# Antibody Edits Against an ABM Domain-Containing Protein

The target is an ABM domain-containing protein, or possibly one domain of it.

Target sequence: MSVVRIVRFKADPADTEEMLVRRAAMVDVVRAKVPGLVEARLSRLEDGTWMDQWHYRTPEDAAAAVADADRHPEVRAAFALVTDPVGEMAEIVDVR

Starting antibody Fv, numbered sequentially along each chain: VH: EVQLVESGGGLVQPGGSLRLSCAASGFKLKLLSMSWVRQAPGKGLEWVSVINMLGETKYADSVKGRFTISRHNSKNTLYLQMNSLRAEDTAVYYCARGIDDINVWGQGTTVTVSS VL: DIVMTQSPSFLSASVGDRVTITCRASQGVDSKNLAWYQQKPGKAPKLLIYAASTLQSGVPSRFSGSGSGTEFTLTISSLQPEDFATYYCQQYSLNLIITFGQGTKLEIK

A model of the two together, with the target as the first chain:
């Protein structure tokens, strides 16, 4: 059963380009350690809040991705530009 | 110097509430997972709660629904809001950096739940 | 939940002895997520070993860890007077579930 981790966060608009560069490096590191990461989709809501959706093949893949995430400098570098992250897990029920 | 300092412990009646604070220095709290671990008098260590760098939280079953872990990143401070306190919540509460390789602990703050 | 059971719960030994403490998990535990702690009375715990066998910086080399699956051991090759303490194993599982063993109290004869 595939799942998505949804993280809502804020970031300084002036940091957007650097945040995207650091996010790309973070995604690469996580995908290398967890091949079950299918897609990482970042959206911006109308109020400027960011919504990041990380699609994993299994709940176990999603758990493995965060288990030691803070030990990776690429992950810490990306999160240094992020404020007030709030995460939740959801089951993917339908994709077309 | 990396340091964690807990505060906010004290004596409280059953059913009461208390908020523990943990001030971090020497590192940025938002970049790491943070835990609360407690130890009742004469007993072993018991994990209470964790918050990871994504803001995801987990709780031991014994405290779920009553305790809330949170953090204030600009103040570099971790919190534990404890509601509906019971006698079995009496313990020393440690703030800890990490999950399974906890190498930085606070000194602990004592919570006593008694009438 | 994964239950961590330590044996023995209480151990009396002499300075110079080789001491072995066992931690058994109720289900398989990833070695990378298994740690050992030392706690002296009135003090916060101190990390000794993480990832089942990796010695934490500043911990004497007489301490070692091994094991995999459901059984892990902490060994003190030559017990010293300062090793009087209670020892805990700790596992971390998927979904951030953390449990400690009940502890092993080590006293000198």

None of these antibodies has been made or tested, so every structure and binding effect is a prediction.

## 1. Heavy L54P

The sequence containing heavy L54P is predicted to bind more loosely than the starting design, our first reference. Heavy Leu54, in CDR-H2, rests against target Arg5, Val7 and Phe79, and its backbone hydrogen-bonds to that of Gly87 in a target strand.

The mutant yields no reliable bound structure, so its contacts are unknown. Proline restricts the backbone and has no amide hydrogen, either of which could disturb this pairing. Leucine stays.

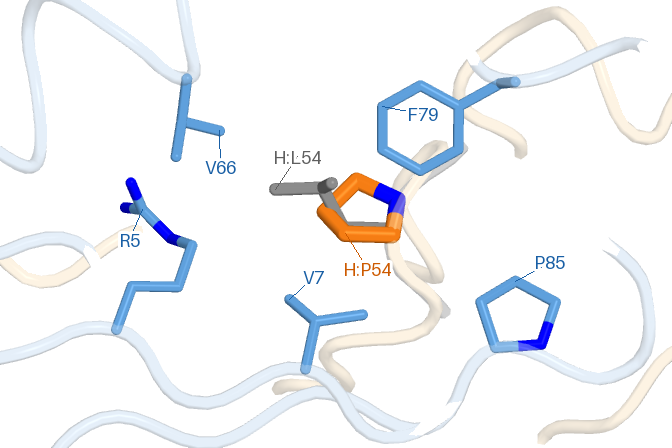
Heavy L54P near target Arg5, Val7 and Phe79, with the old side chain in gray, the new one in orange and target residues in blue. Throughout, dashed lines are the polar contacts of just the one model drawn; the text counts only contacts that most of the models share.

## 2. Heavy G55R

If heavy G55R is introduced, predicted binding improves. Heavy Gly55 only grazes target Pro85 and Gly87, and arginine makes similarly faint contact with Asp84, Pro85 and Val86. Light Leu94 trades target Glu60 for Ala64, while heavy Glu56 loses touch with target Gly87.

A positive charge near Asp84 is plausibly favorable, although these weak contacts do not establish the cause. The mutant becomes the reference.

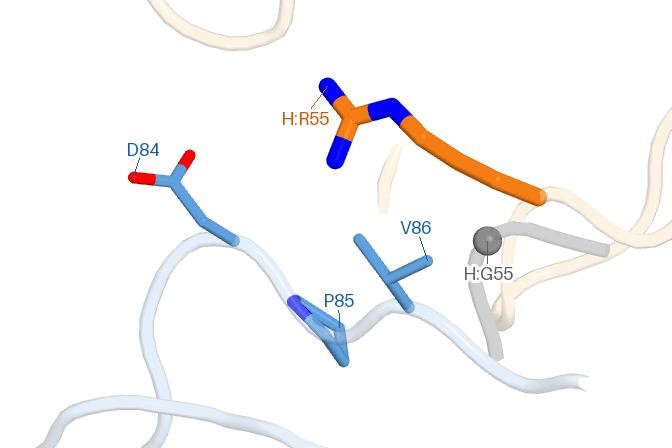
Heavy G55R beside target Asp84, Pro85 and Val86.

## 3. Heavy L54I

With heavy L54I, the antibody is expected to bind better. Isoleucine keeps leucine's contacts with target Arg5, Val7 and Phe79 and the backbone bond to Gly87, and now also fits against Gly87. In CDR-H1, heavy Lys30 gains contact and a backbone-directed hydrogen bond with target Ala80, and heavy Leu31 reaches target Arg76. Heavy Met53 loses target Ala69.

Isoleucine has leucine's volume but branches closer to the backbone, a shape that may seat both loops more snugly. The reference now carries heavy L54I+G55R.

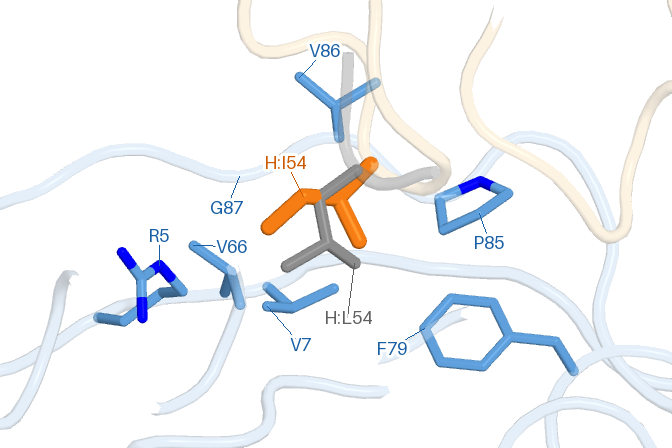
Heavy L54I among target Arg5, Val7, Phe79 and Gly87.

## 4. Light Y92L

The sequence containing light Y92L has essentially unchanged predicted affinity. In CDR-L3, tyrosine and leucine both lie against Ala67 on a target helix, suggesting that this small nonpolar patch needs neither a ring nor a hydroxyl. Heavy Met53 loses target Val75 without evident cost. The reference keeps tyrosine.

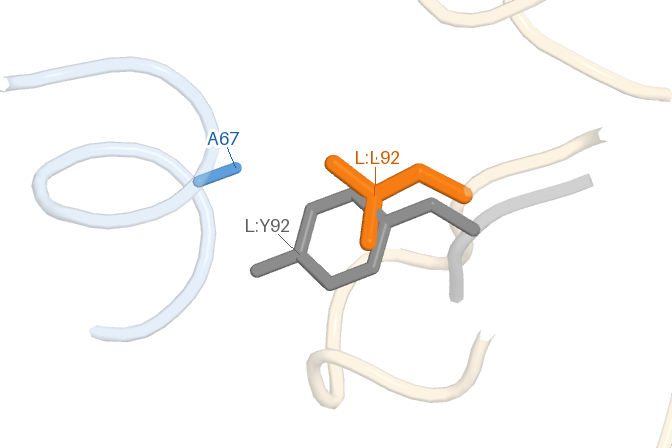
Light Y92L next to target Ala67.

## 5. Heavy E56S

If heavy E56S is introduced, the computed verdict is a large impairment. Heavy Glu56 forms a salt bridge with target Arg5, whereas the short, neutral serine scarcely reaches Arg5 or Gly87. Heavy Lys30 also loses its hold on target Ala80, and heavy Leu31 leaves target Arg76.

The charge pair probably anchors CDR-H2 and helps position the neighboring loop. Glutamate is retained.

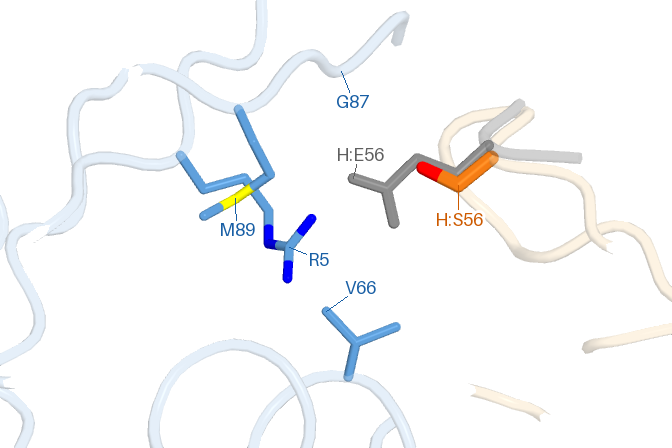
Heavy E56S with target Arg5, Gly87 and Met89.

## 6. Heavy M53K

The heavy M53K mutant is predicted to bind worse. Heavy Met53 lies across target Asp70, Val75 and Phe79. Lysine keeps Phe79 and forms a salt bridge with Asp70, but gives up Val75, and heavy Leu31 loses target Arg76.

A new salt bridge need not be a net gain: here it may fail to repay the cost of drawing a charge out of water into partly nonpolar surroundings. Methionine stays.

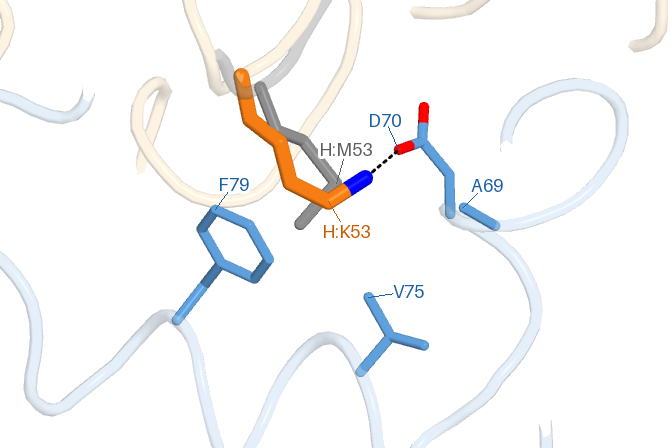
Heavy M53K among target Asp70, Val75 and Phe79.

## 7. Heavy M53I

The sequence containing heavy M53I is also modelled as binding more loosely. Of methionine's partners on the target, isoleucine keeps Phe79 but loses Asp70 and Val75.

Hydrophobicity alone therefore seems insufficient. Together with the lysine mutant, this suggests that the site favors a side chain that is long, flexible and uncharged. The reference is unchanged.

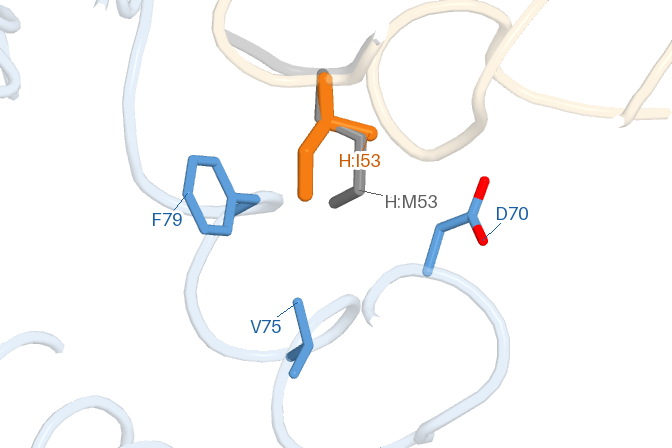
Heavy M53I facing target Asp70, Val75 and Phe79.

## 8. Heavy I54V

Introducing heavy I54V impairs predicted binding. Valine preserves the contacts with target Val7, Phe79 and Gly87, including the backbone bond, but falls short of Arg5. The links from heavy Lys30 to target Ala80 and from heavy Leu31 to target Arg76 also disappear.

Leucine has isoleucine's size and valine has its branching, yet neither matches it, so both features probably matter. Isoleucine is kept.

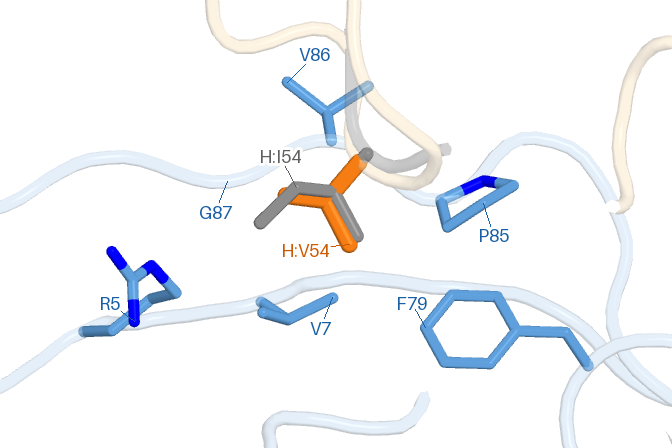
Heavy I54V near target Arg5, Val7, Phe79 and Gly87.

## 9. Heavy L31P

For heavy L31P, the prediction is weaker binding. Heavy Leu31 covers Arg76, Phe79 and Ala80 on a target helix, while proline reaches only Arg76. Heavy Met53 regains target Ala69, but heavy Arg55 loses a salt bridge that it makes with target Asp84 in the current reference.

Proline likely leaves the nonpolar patch uncovered and may also distort CDR-H1. Leucine remains.

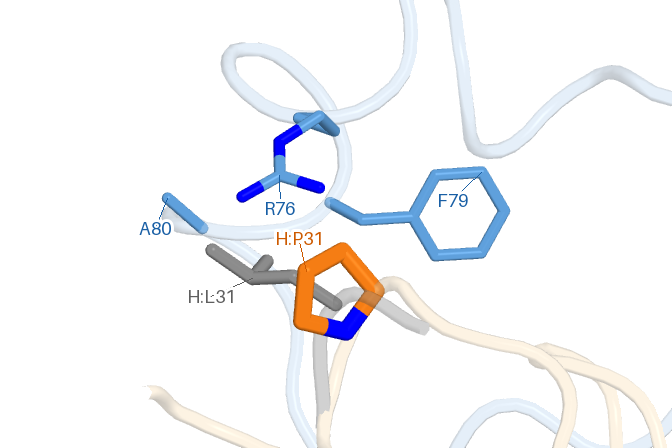
Heavy L31P beside target Arg76, Phe79 and Ala80.

## 10. Heavy R55Y

The sequence containing heavy R55Y is predicted to bind far more loosely. Besides pairing with target Asp84, heavy Arg55 hydrogen-bonds to the backbone of target Pro85. Tyrosine merely leans on Pro85. Farther away, heavy Ser33 loses a hydrogen bond to target Asp70 and heavy Asp100 loses its salt bridge with target Arg71, although heavy Asp101 and light Tyr50 move against Arg71.

Since arginine outperforms both glycine and tyrosine, this target loop appears to reward a positively charged hydrogen-bond donor more than bulk. The distant losses may add to the penalty. Arginine stays.

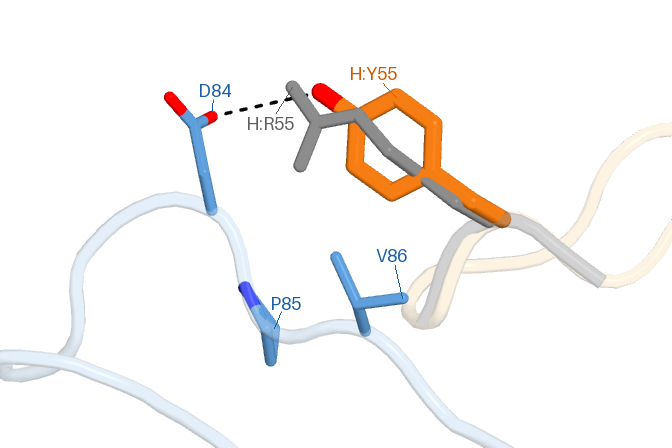
Heavy R55Y alongside target Asp84, Pro85 and Val86.

## 11. Heavy L31V

If heavy L31V is introduced, no clear change in binding is expected. Unlike proline, valine maintains leucine's contacts with target Arg76, Phe79 and Ala80, while heavy Met53 slips off target Val75. A smaller aliphatic side chain apparently suffices as long as it covers the patch. The edit is not carried forward.

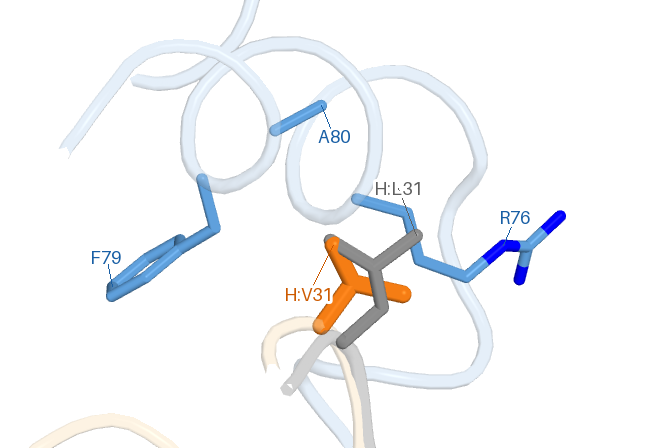
Heavy L31V with target Arg76, Phe79 and Ala80.

## 12. Light Y92H

The light Y92H mutant binds about as well as the reference in the prediction. Histidine only brushes target Ala67, where tyrosine makes firm contact, and heavy Met53 again loses target Val75. With tyrosine, leucine and histidine performing alike, this position probably contributes little. Tyrosine is retained.

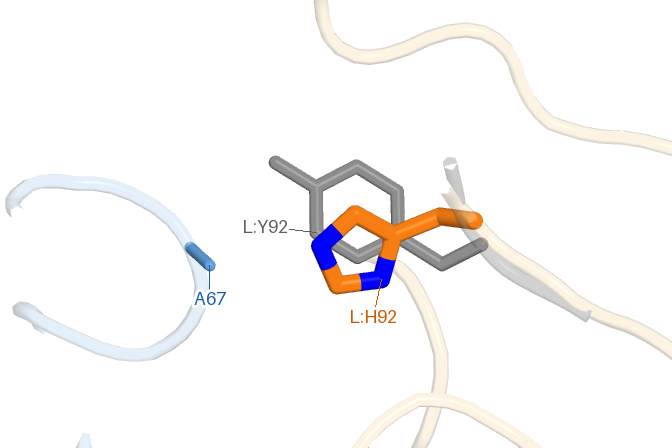
Light Y92H near target Ala67.

## 13. Heavy D101E

The sequence containing heavy D101E shows about the same computed affinity. In CDR-H3, glutamate preserves aspartate's salt bridge with target Arg71 and adds close contact with it. However, heavy Lys30 no longer rests against target Ala80, nor heavy Met53 against target Val75.

The flexible arginine seems to accommodate either length of acid. The reference keeps aspartate.

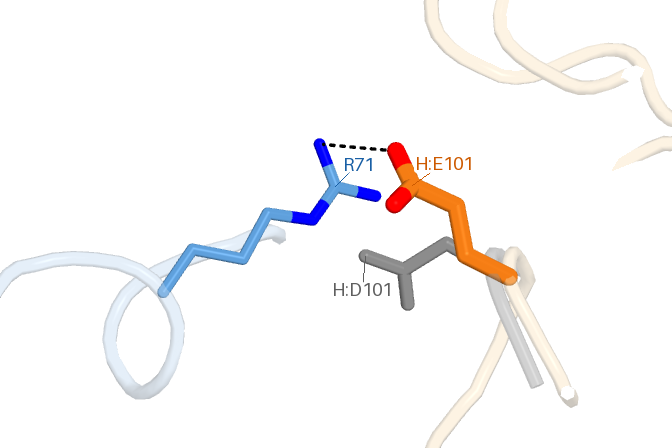
Heavy D101E facing target Arg71.

## 14. Light T54S

Introducing light T54S leaves predicted binding much as it was. Neither threonine nor serine at this CDR-L2 position makes lasting contact with the target, so removing a methyl group presumably goes unnoticed at the interface. Threonine stays.

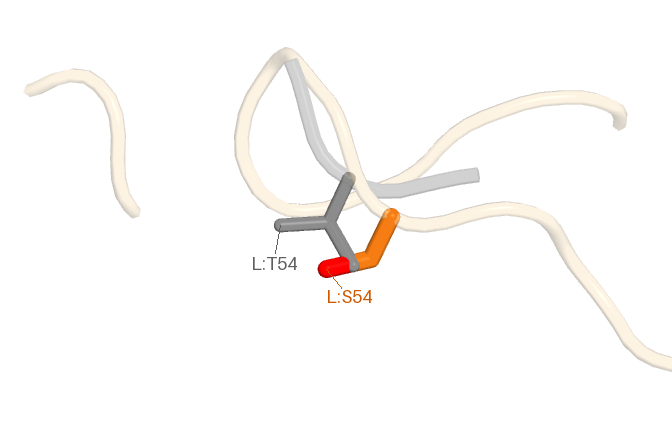
Light T54S, with no target residue close enough to be drawn.

## 15. Heavy L32F

With heavy L32F, the antibody is predicted to bind far better. Heavy Leu32, in CDR-H1, touches target Asp70, whereas phenylalanine spans both Asp70 and Arg76. Heavy Asp101 also settles against target Arg71. Heavy Ser33 loses a hydrogen bond to Asp70, though the bond from its backbone survives.

The broad ring probably fills this space better, and aromatic faces can interact favorably with arginine's positive charge. The mutant becomes the reference.

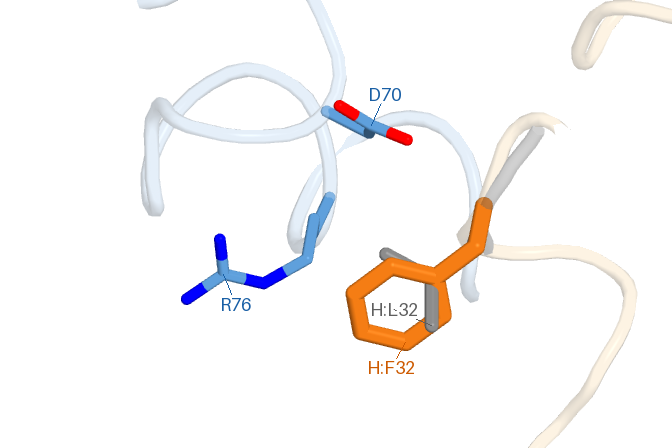
Heavy L32F beside target Asp70 and Arg76.

## The resulting design

The best design carries heavy L32F+L54I+G55R. It is predicted to bind far better than the starting antibody, with a confidently modelled interface.

Final sequence: VH: EVQLVESGGGLVQPGGSLRLSCAASGFKLKLFSMSWVRQAPGKGLEWVSVINMIRETKYADSVKGRFTISRHNSKNTLYLQMNSLRAEDTAVYYCARGIDDINVWGQGTTVTVSS VL: DIVMTQSPSFLSASVGDRVTITCRASQGVDSKNLAWYQQKPGKAPKLLIYAASTLQSGVPSRFSGSGSGTEFTLTISSLQPEDFATYYCQQYSLNLIITFGQGTKLEIK

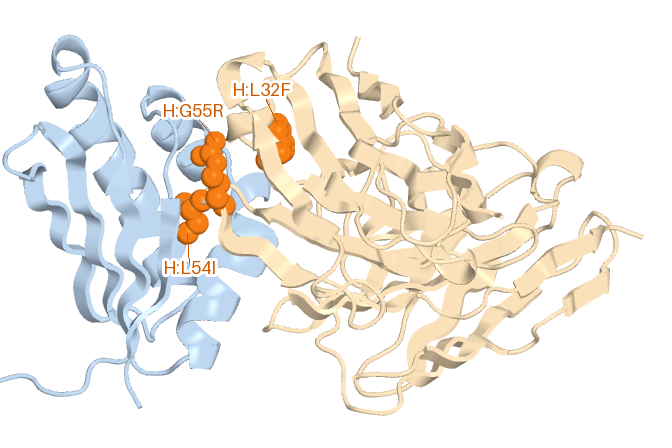
The final complex, with the target in pale blue, the antibody in pale orange and side chains that differ from the start as orange spheres.

## What the predictions favor

The heavy chain carries most of the interface. In CDR-H2, the predictions favor a flexible, uncharged methionine at 53 against target Asp70 and Phe79. They favor isoleucine at 54 against target Arg5, Val7 and Phe79, with its backbone bonded to target Gly87. Position 56 calls for an acid that reaches target Arg5. Arginine is preferred at 55, where it bonds to the backbone of target Pro85, although its salt bridge with target Asp84 is absent from the final model.

In CDR-H1, phenylalanine suits position 32 against target Asp70 and Arg76, and leucine or valine at 31 covers target Arg76, Phe79 and Ala80. Heavy Lys30, Ser33 and Asp100 supply polar links but are never varied. Either acid serves at heavy 101 opposite target Arg71, and light 92 and 54 tolerate the edits tried.

The predictions argue against heavy-chain proline at 31 or 54, lysine or isoleucine at 53, a shorter side chain at 54, and giving up the charge at 55 or 56.